# Designing a minibinder against the copper chaperone PCu(A)C

This site on PCu(A)C, a copper chaperone from Streptomyces goshikiensis, mixes exposed aromatic and methionine side chains with charged residues and glycine-rich loops. A binder has to cover the greasy surface without burying charges or backbone polar groups that lack a partner. All effects on binding described here are predicted from computed structures, and none is measured in a laboratory.

Target sequence, possibly one domain of the protein: MTQRPQSPAPAAGDVARWAPPPALAGWTVSGAAGSPPRIAAGNGRVFLPYGNSRDTAAFFEVTNIGGGEDRLTKVTSPSDSVGRTMLSRHESSGRGADTMRMTESVRVPAGATLAMSPFDVSVMTRMNSRWRAGEVVPFVLHFRHSAPVEVLAVVVRPGS

Starting binder sequence: MKKKLKKEIIKKAEKLKKEVKKVGGKFAFSIDEEKGYVMVAVSIRGKSNDPEETLPEFKDFFIFFINYDDDEVNKISKAIDYAEDLLKKYKK

The predicted pose of the binder on its target:
């Protein structure tokens, strides 16, 4: 007999929470293949652009605590201070300068964390109106198989 | 970007890359000539004495995106110099 309340399913607009992926112990592995993704996101940062540039990038941590794979497909913001976004991937050339390449989506496998960084995945964007360090800017992460997730990003000064 | 100026920026970036590697950091330097961007990113991974630490930590993370045209090479050079100055706190 257990009196533990059942956790509610995440709803659209819920604040994402960070958690390690659940273990699949106790399930038949072949029978669990249809489990849905379950996205938690947080730890958002967006850098102040250097000098008088308006170009910058934002980074988030995205964890899929569910049993099915998902993909991050788009990032938007309800703030007018945030311009258009692009998902980009860093590609090492081995020589000279590396290449930044736009990507249409990024995998978030079941049980995995996508920890965005300029060495892998960036959310390229523009500052449409001046930010201050420590200010909080809202973003919305869109997924192929999950509801969009709102995540706050802290504006950070490079090198702090 | 003109060929001579591009060579100078790459040379300076390669010097910064060597200094970053000396302190165990990560370095990325990307040029998108069609869109006119330069990215310089430096990350210095901090050490943790916490035996329960299971994920990498990123300490101090420097990223610069510089929109440039032919007249902006000095801005790119100054941004690289600024990154070198910030790196000094990790050489001690």
């Amino acid at each position: 007999m257990t009196q533990r309340p059942q956790s509610p399913a995440p709803a659209a607009g819920d604040v994402a929470r960070w958690a390690p992926p659940p273990a699949l112990a106790g399930w038949t592995v072949s029978g669990a293949a249809g489990s849905p993704p379950r996205i938690a996101a947080g730890n958002g940062r967006v850098f102040l652009p250097y000098g008088n540039s308006r170009d910058t990038a934002a980074f988030f941590e995205v964890t899929n605590i569910g049993g099915g794979e998902d993909r991050l497909t788009k990032v938007t913001s309800p703030s007018d201070s945030v311009g258009r976004t692009m998902l980009s991937r860093h590609e090492s050339s081995g020589r000279g300068a590396d290449t930044m390449r736009m990507t249409e989506s990024v995998r978030v496998p079941a049980g995995a964390t996508l920890a965005m960084s300029p060495f892998d995945v960036s959310v390229m964007t523009r500052m449409n109106s001046r930010w201050r360090a420590g200010e909080v800017v809202p973003f919305v992460l869109h997924f192929r198989h999950s509801a969009p997730v709102e995540v706050l990003a802290v504006v950070v000064r490079p090198g702090s | 970007m003109k060929k001579k100026l591009k060579k100078e920026i790459i040379k300076k970036a390669e010097k910064l890359k060597k200094e970053v590697k000396k302190v165990g950091g990560k370095f990325a330097f990307s040029i998108d000539e069609e869109k006119g961007y330069v990215m310089v990113a430096v990350s210095i991974r901090g050490k943790s004495n916490d035996p329960e630490e299971t994920l990498p930590e990123f300490k101090d993370f420097f990223i610069f995106f510089i929109n440039y045209d032919d007249d902006e090479v000095n801005k790119i050079s100054k941004a690289i110099d600024y990154a070198e100055d910030l790196l000094k706190k990790y050489k001690k």

The 92-residue binder presents three strands. The first runs along target A97 to M100 and touches F119, the second meets D55, M100, P118 and F119, and the third covers F47, Y50, F59 and P158. Each candidate is made from, and compared with, the best design so far.

## K26F and L55M

Binder K26, in the first strand, rests against target F119, while binder L55 sits in a loop with no steady target contact. The candidate scores below the starting design and is dropped. Its placement on the target is uncertain. Phenylalanine could in principle stack on F119, but it also replaces a soluble side chain with a greasy one. The two effects cannot be separated.

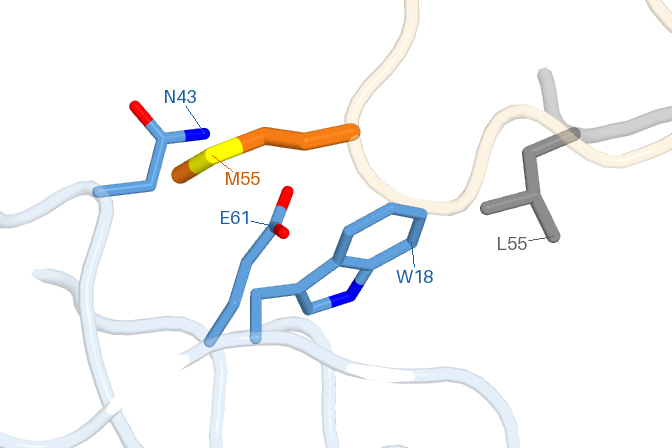
L55M near target W18, N43 and E61, with the variant laid onto the earlier pose, the old side chain gray, the new one orange and target residues blue. Each close-up shows one of several predicted models, with close polar atoms joined by dashes; the discussion ignores those that don't recur across predictions.

## F62R

In the third strand, binder F62 lies against target P158 and G159. Arginine brings a predicted loss, with no reliable binding arrangement, and is not kept. Its positive charge may be unwelcome so near target R157.

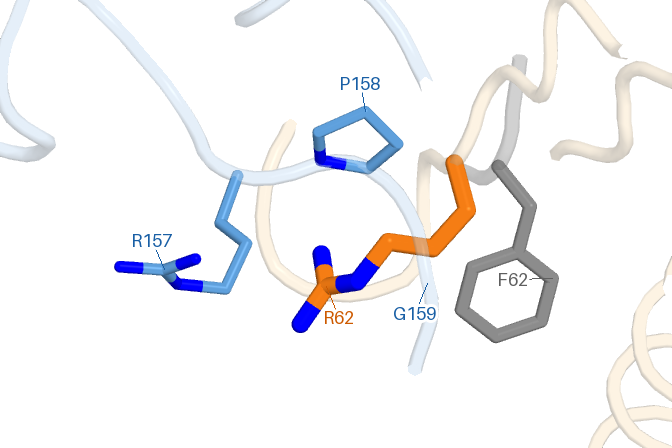
F62R with target R157, P158 and G159.

## S30M and F64L

Binder S30 touches target D98 and M100 from the first strand, and binder F64 meets Y50 and P158 from the third. The modelled interface deteriorates, so both substitutions are discarded. No dependable pose emerges. Methionine may crowd the neighbouring strands, or leucine may cover Y50 less well than a ring does.

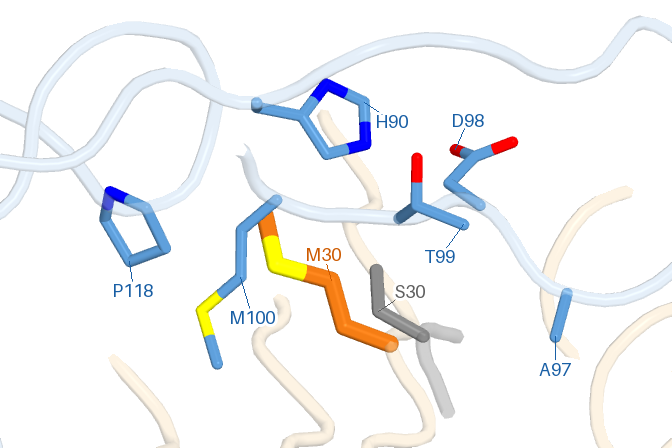
S30M with target H90, A97, D98, T99, M100 and P118.

## K26F and A79M

Phenylalanine again replaces the binder lysine beside target F119, and methionine replaces binder A79, which touches target Y50 from the second helix. This is a much poorer predicted binder, and it is set aside. The model cannot place it reliably. The drop is larger than with K26F and L55M, hinting that methionine is too bulky at position 79.

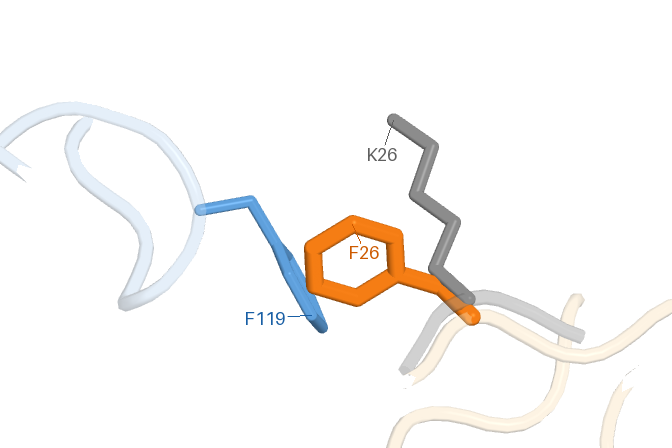
K26F beside target F119, with the variant laid onto the earlier pose.

## K26M

Alone, this substitution gives the binder an uncharged, flexible chain where lysine touches target F119. It scores below the starting design, which is retained. With the pose unresolved, the inference is only that a more hydrophobic neighbour for F119 is not enough.

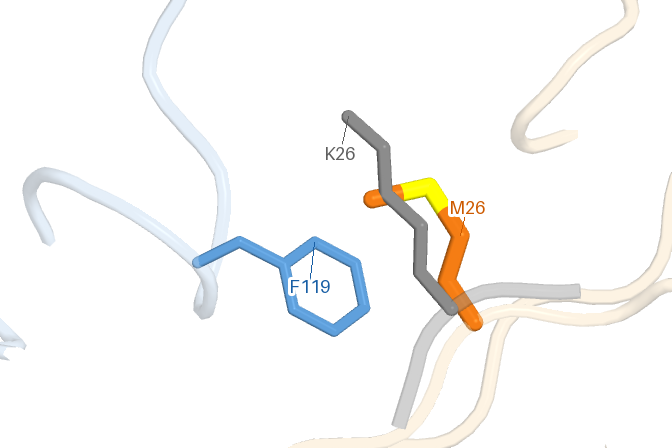
K26M beside target F119.

## F27Y and A41I

Binder F27, in the first strand, only grazes target F119, whereas binder A41, in the second, sits against both P118 and F119. The pair gives a predicted loss and is dropped. The docking is uncertain. Isoleucine may not fit the space that alanine occupies, although the new tyrosine hydroxyl could also be responsible.

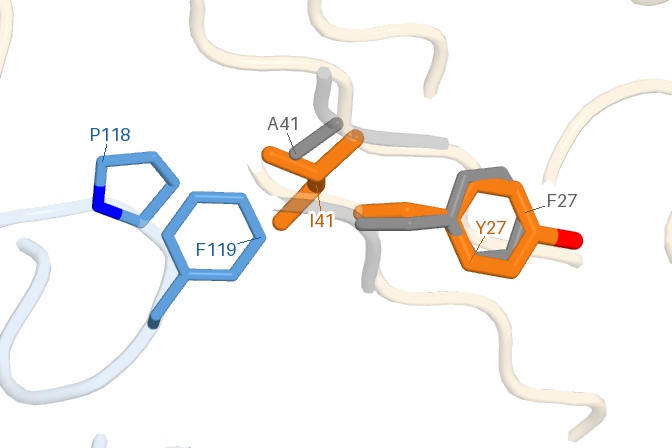
A41I and F27Y with target P118 and F119.

## K26P

Proline takes the place of the first-strand binder lysine that contacts target F119. The modelled interface deteriorates sharply, and lysine stays. No trustworthy pose is found. Proline lacks a backbone NH and restricts backbone angles, so it probably distorts the strand.

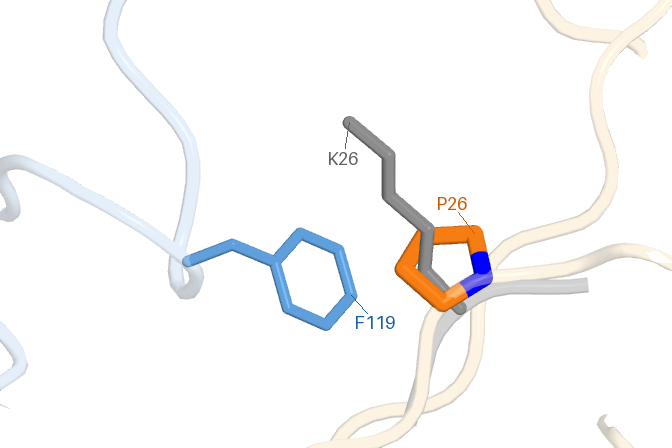
K26P beside target F119, with the variant laid onto the earlier pose.

## S30L and F62W

Both substitutions enlarge binder side chains: S30 touches target D98 and M100, and F62 touches P158 and G159. The candidate is a poorer predicted binder and is not carried forward. Its position on the target is unclear. Leucine, like methionine earlier, may be too large at position 30, but neither is tested alone, and tryptophan could cause crowding too.

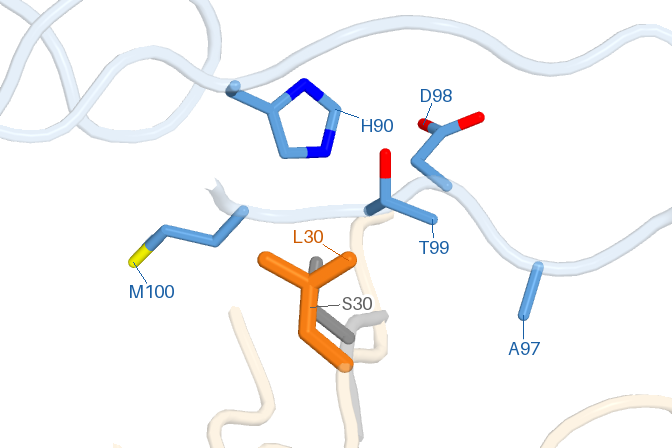
S30L with target H90, A97, D98, T99 and M100.

## Y37P

Binder Y37, in the second strand, leans on target D55 and hydrogen-bonds to it. With proline there, the candidate scores below the starting design and is discarded. The model settles on no convincing pose. Losing the ring and hydroxyl while also disturbing a strand is a plausible explanation.

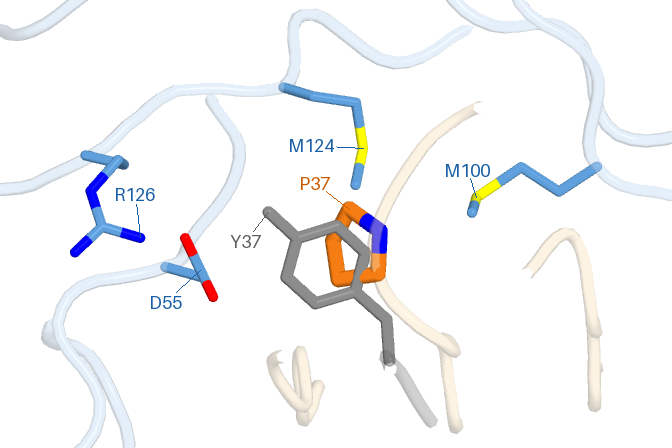
Y37P with target D55, M100, M124 and R126.

## A41T and I63S

Hydroxyls enter at two nonpolar binder positions: A41, against target P118 and F119, and I63, which reaches F47, F59 and P118 from the third strand. The result is a large predicted loss, and neither is kept. The complex is poorly defined. Serine probably leaves a gap against the aromatic rings, while threonine may add both bulk and polarity to a tight spot.

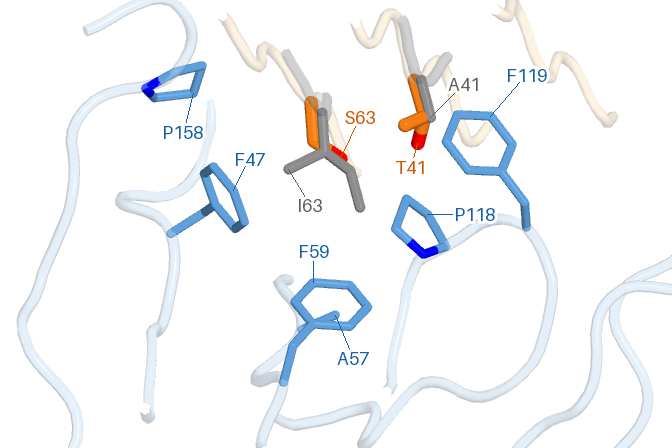
I63S and A41T with target F47, A57, F59, P118, F119 and P158, the variant laid onto the earlier pose.

## E14D and F62I

Binder E14, in the first helix, brushes target G96, and binder F62 lies on P158 and G159. The candidate scores about level with the starting design, which remains the best design so far. Neither new residue keeps a steady target contact, and binder F65 loses touch with target D55 and M124. The ring at position 62 thus appears dispensable, though the contacts do not explain why these losses cost so little.

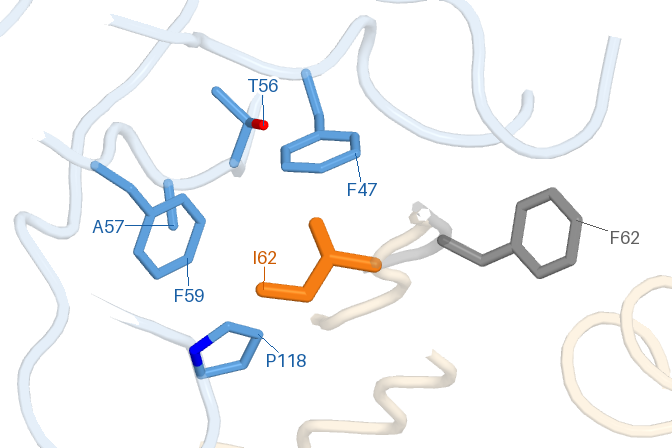
F62I with target F47, T56, A57, F59 and P118, the old binder laid onto the new pose.

## I63T

Threonine keeps the branched shape of binder I63, which contacts target F47, F59 and P118, but is smaller and polar. This is a predicted loss, so isoleucine stays. The pose is again unreliable. Together with the serine candidate, this single substitution suggests that the aromatic patch needs a substantial nonpolar partner.

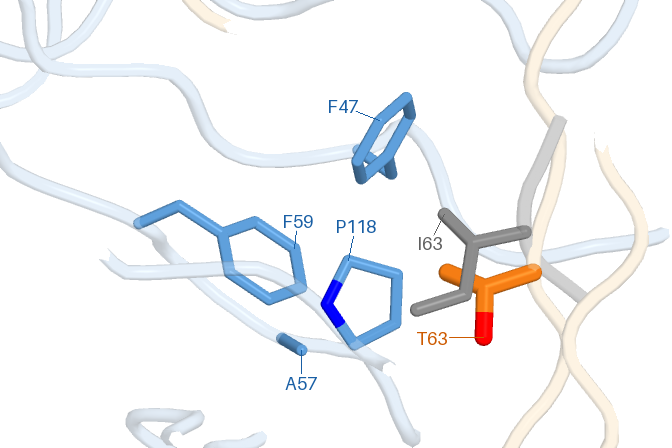
I63T with target F47, A57, F59 and P118.

## K26E and F29V

The charge reverses at binder K26, beside target F119. Further along the strand, valine replaces binder F29, which touches target A97 and forms a backbone hydrogen bond with D98. The modelled interface improves greatly, and this candidate becomes the best design so far.

Binder E26 still touches F119, and V29 keeps the backbone bond while losing the A97 contact. Binder I31 gains a backbone hydrogen bond with target M100, binder K17 gains a salt bridge with D98, and binder A79 leaves target Y50. Valine favors strands and may let the chains pair more closely, while glutamate may ease repulsion within this lysine-rich binder. Neither can be credited alone.

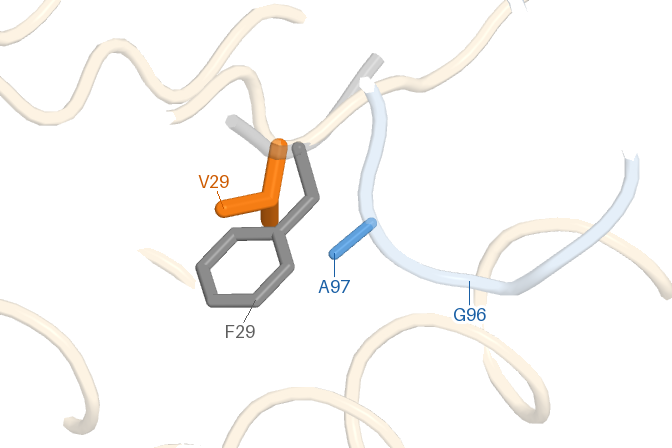
F29V with target G96 and A97.

## I10D and F65V

In the design carrying E26 and V29, binder I10 in the first helix only skims target G96 and A97, and binder F65 in the third strand contacts D55, T56 and M124. The candidate scores above that design, and both substitutions are carried forward.

Binder D10 rests on G96 and hydrogen-bonds to the backbone of A97. Binder V65 keeps the contacts of phenylalanine and adds a hydrogen bond from its backbone to target S53. Binder K17 now bonds to the G96 backbone, V29 reaches A97 and M39 reaches M124, while E14 leaves G96. Aspartate plausibly suits the exposed loop backbone, and valine may let its strand approach more closely, but their contributions are not separated.

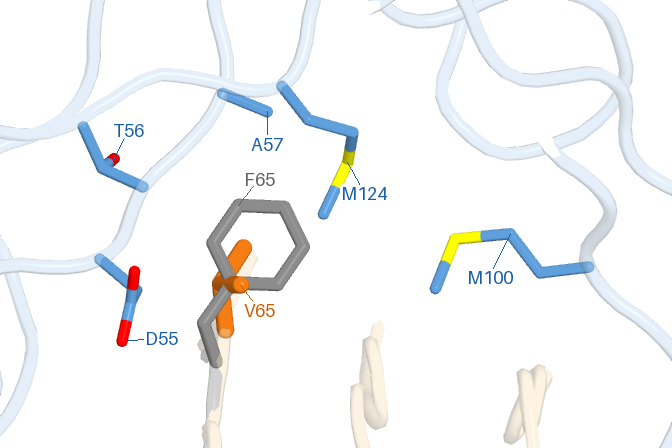
F65V with target D55, T56, A57, M100 and M124.

## F58Y

This substitution adds a hydroxyl to binder F58, a loop residue with no steady target contact. The candidate is a better predicted binder than the best design so far, and tyrosine is kept.

Y58 makes no steady contact either. Binder L55 now meets target F47, binder D60 hydrogen-bonds to S160, and binder Y37 moves from target D55 to M100. Binder M39 loses M100, and S43 loses F119. The effect seems indirect, perhaps through the shape of the loop.

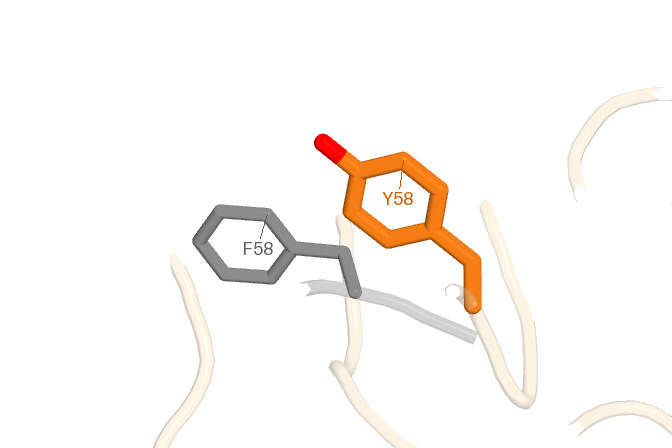
F58Y, with no target residue close enough to be drawn.

## The resulting design

The best design overall carries I10D, K26E, F29V, F58Y and F65V. It is a far better predicted binder than the start, and its interface is modelled with confidence.

Final sequence: MKKKLKKEIDKKAEKLKKEVKKVGGEFAVSIDEEKGYVMVAVSIRGKSNDPEETLPEYKDFFIFVINYDDDEVNKISKAIDYAEDLLKKYKK

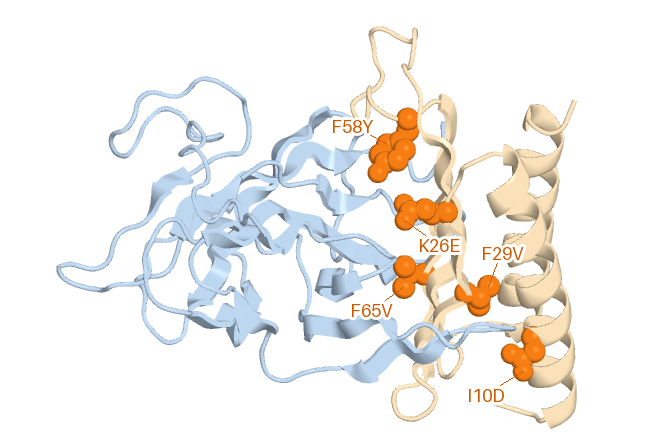
The final complex, with the target pale blue, the binder pale orange and side chains that differ from the start as orange spheres.

## What this target wants

The predictions favor backbone pairing around a nonpolar centre. Binder V29 and I31 pair with target D98 and M100, while binder I63 bonds to the P158 backbone and covers F47 and F59. Position 63 appears to need a sizeable hydrophobic side chain, and compact valines suit positions 29 and 65. Small residues seem preferable at binder positions 30 and 41, facing target M100 and P118/F119 respectively, although that evidence comes from paired substitutions. Binder rings cover other exposed surfaces: Y37 lies on target M86, M100 and M102, and F62 and F64 lie on Y50.

At the rim, the favored design uses polar partners. Binder D10 bonds to the target A97 backbone, binder K17 pairs with target D98, and binder E14, E52 and E57 pair with target R95, R157 and R45 respectively. Glutamate at binder position 26 and tyrosine at 58 complete the design.

The predictions argue against prolines in the contacting strands, small polar residues at binder position 63, arginine at 62 and greasy replacements at 26. Added bulk at 30, 41 or 79 is also suspect.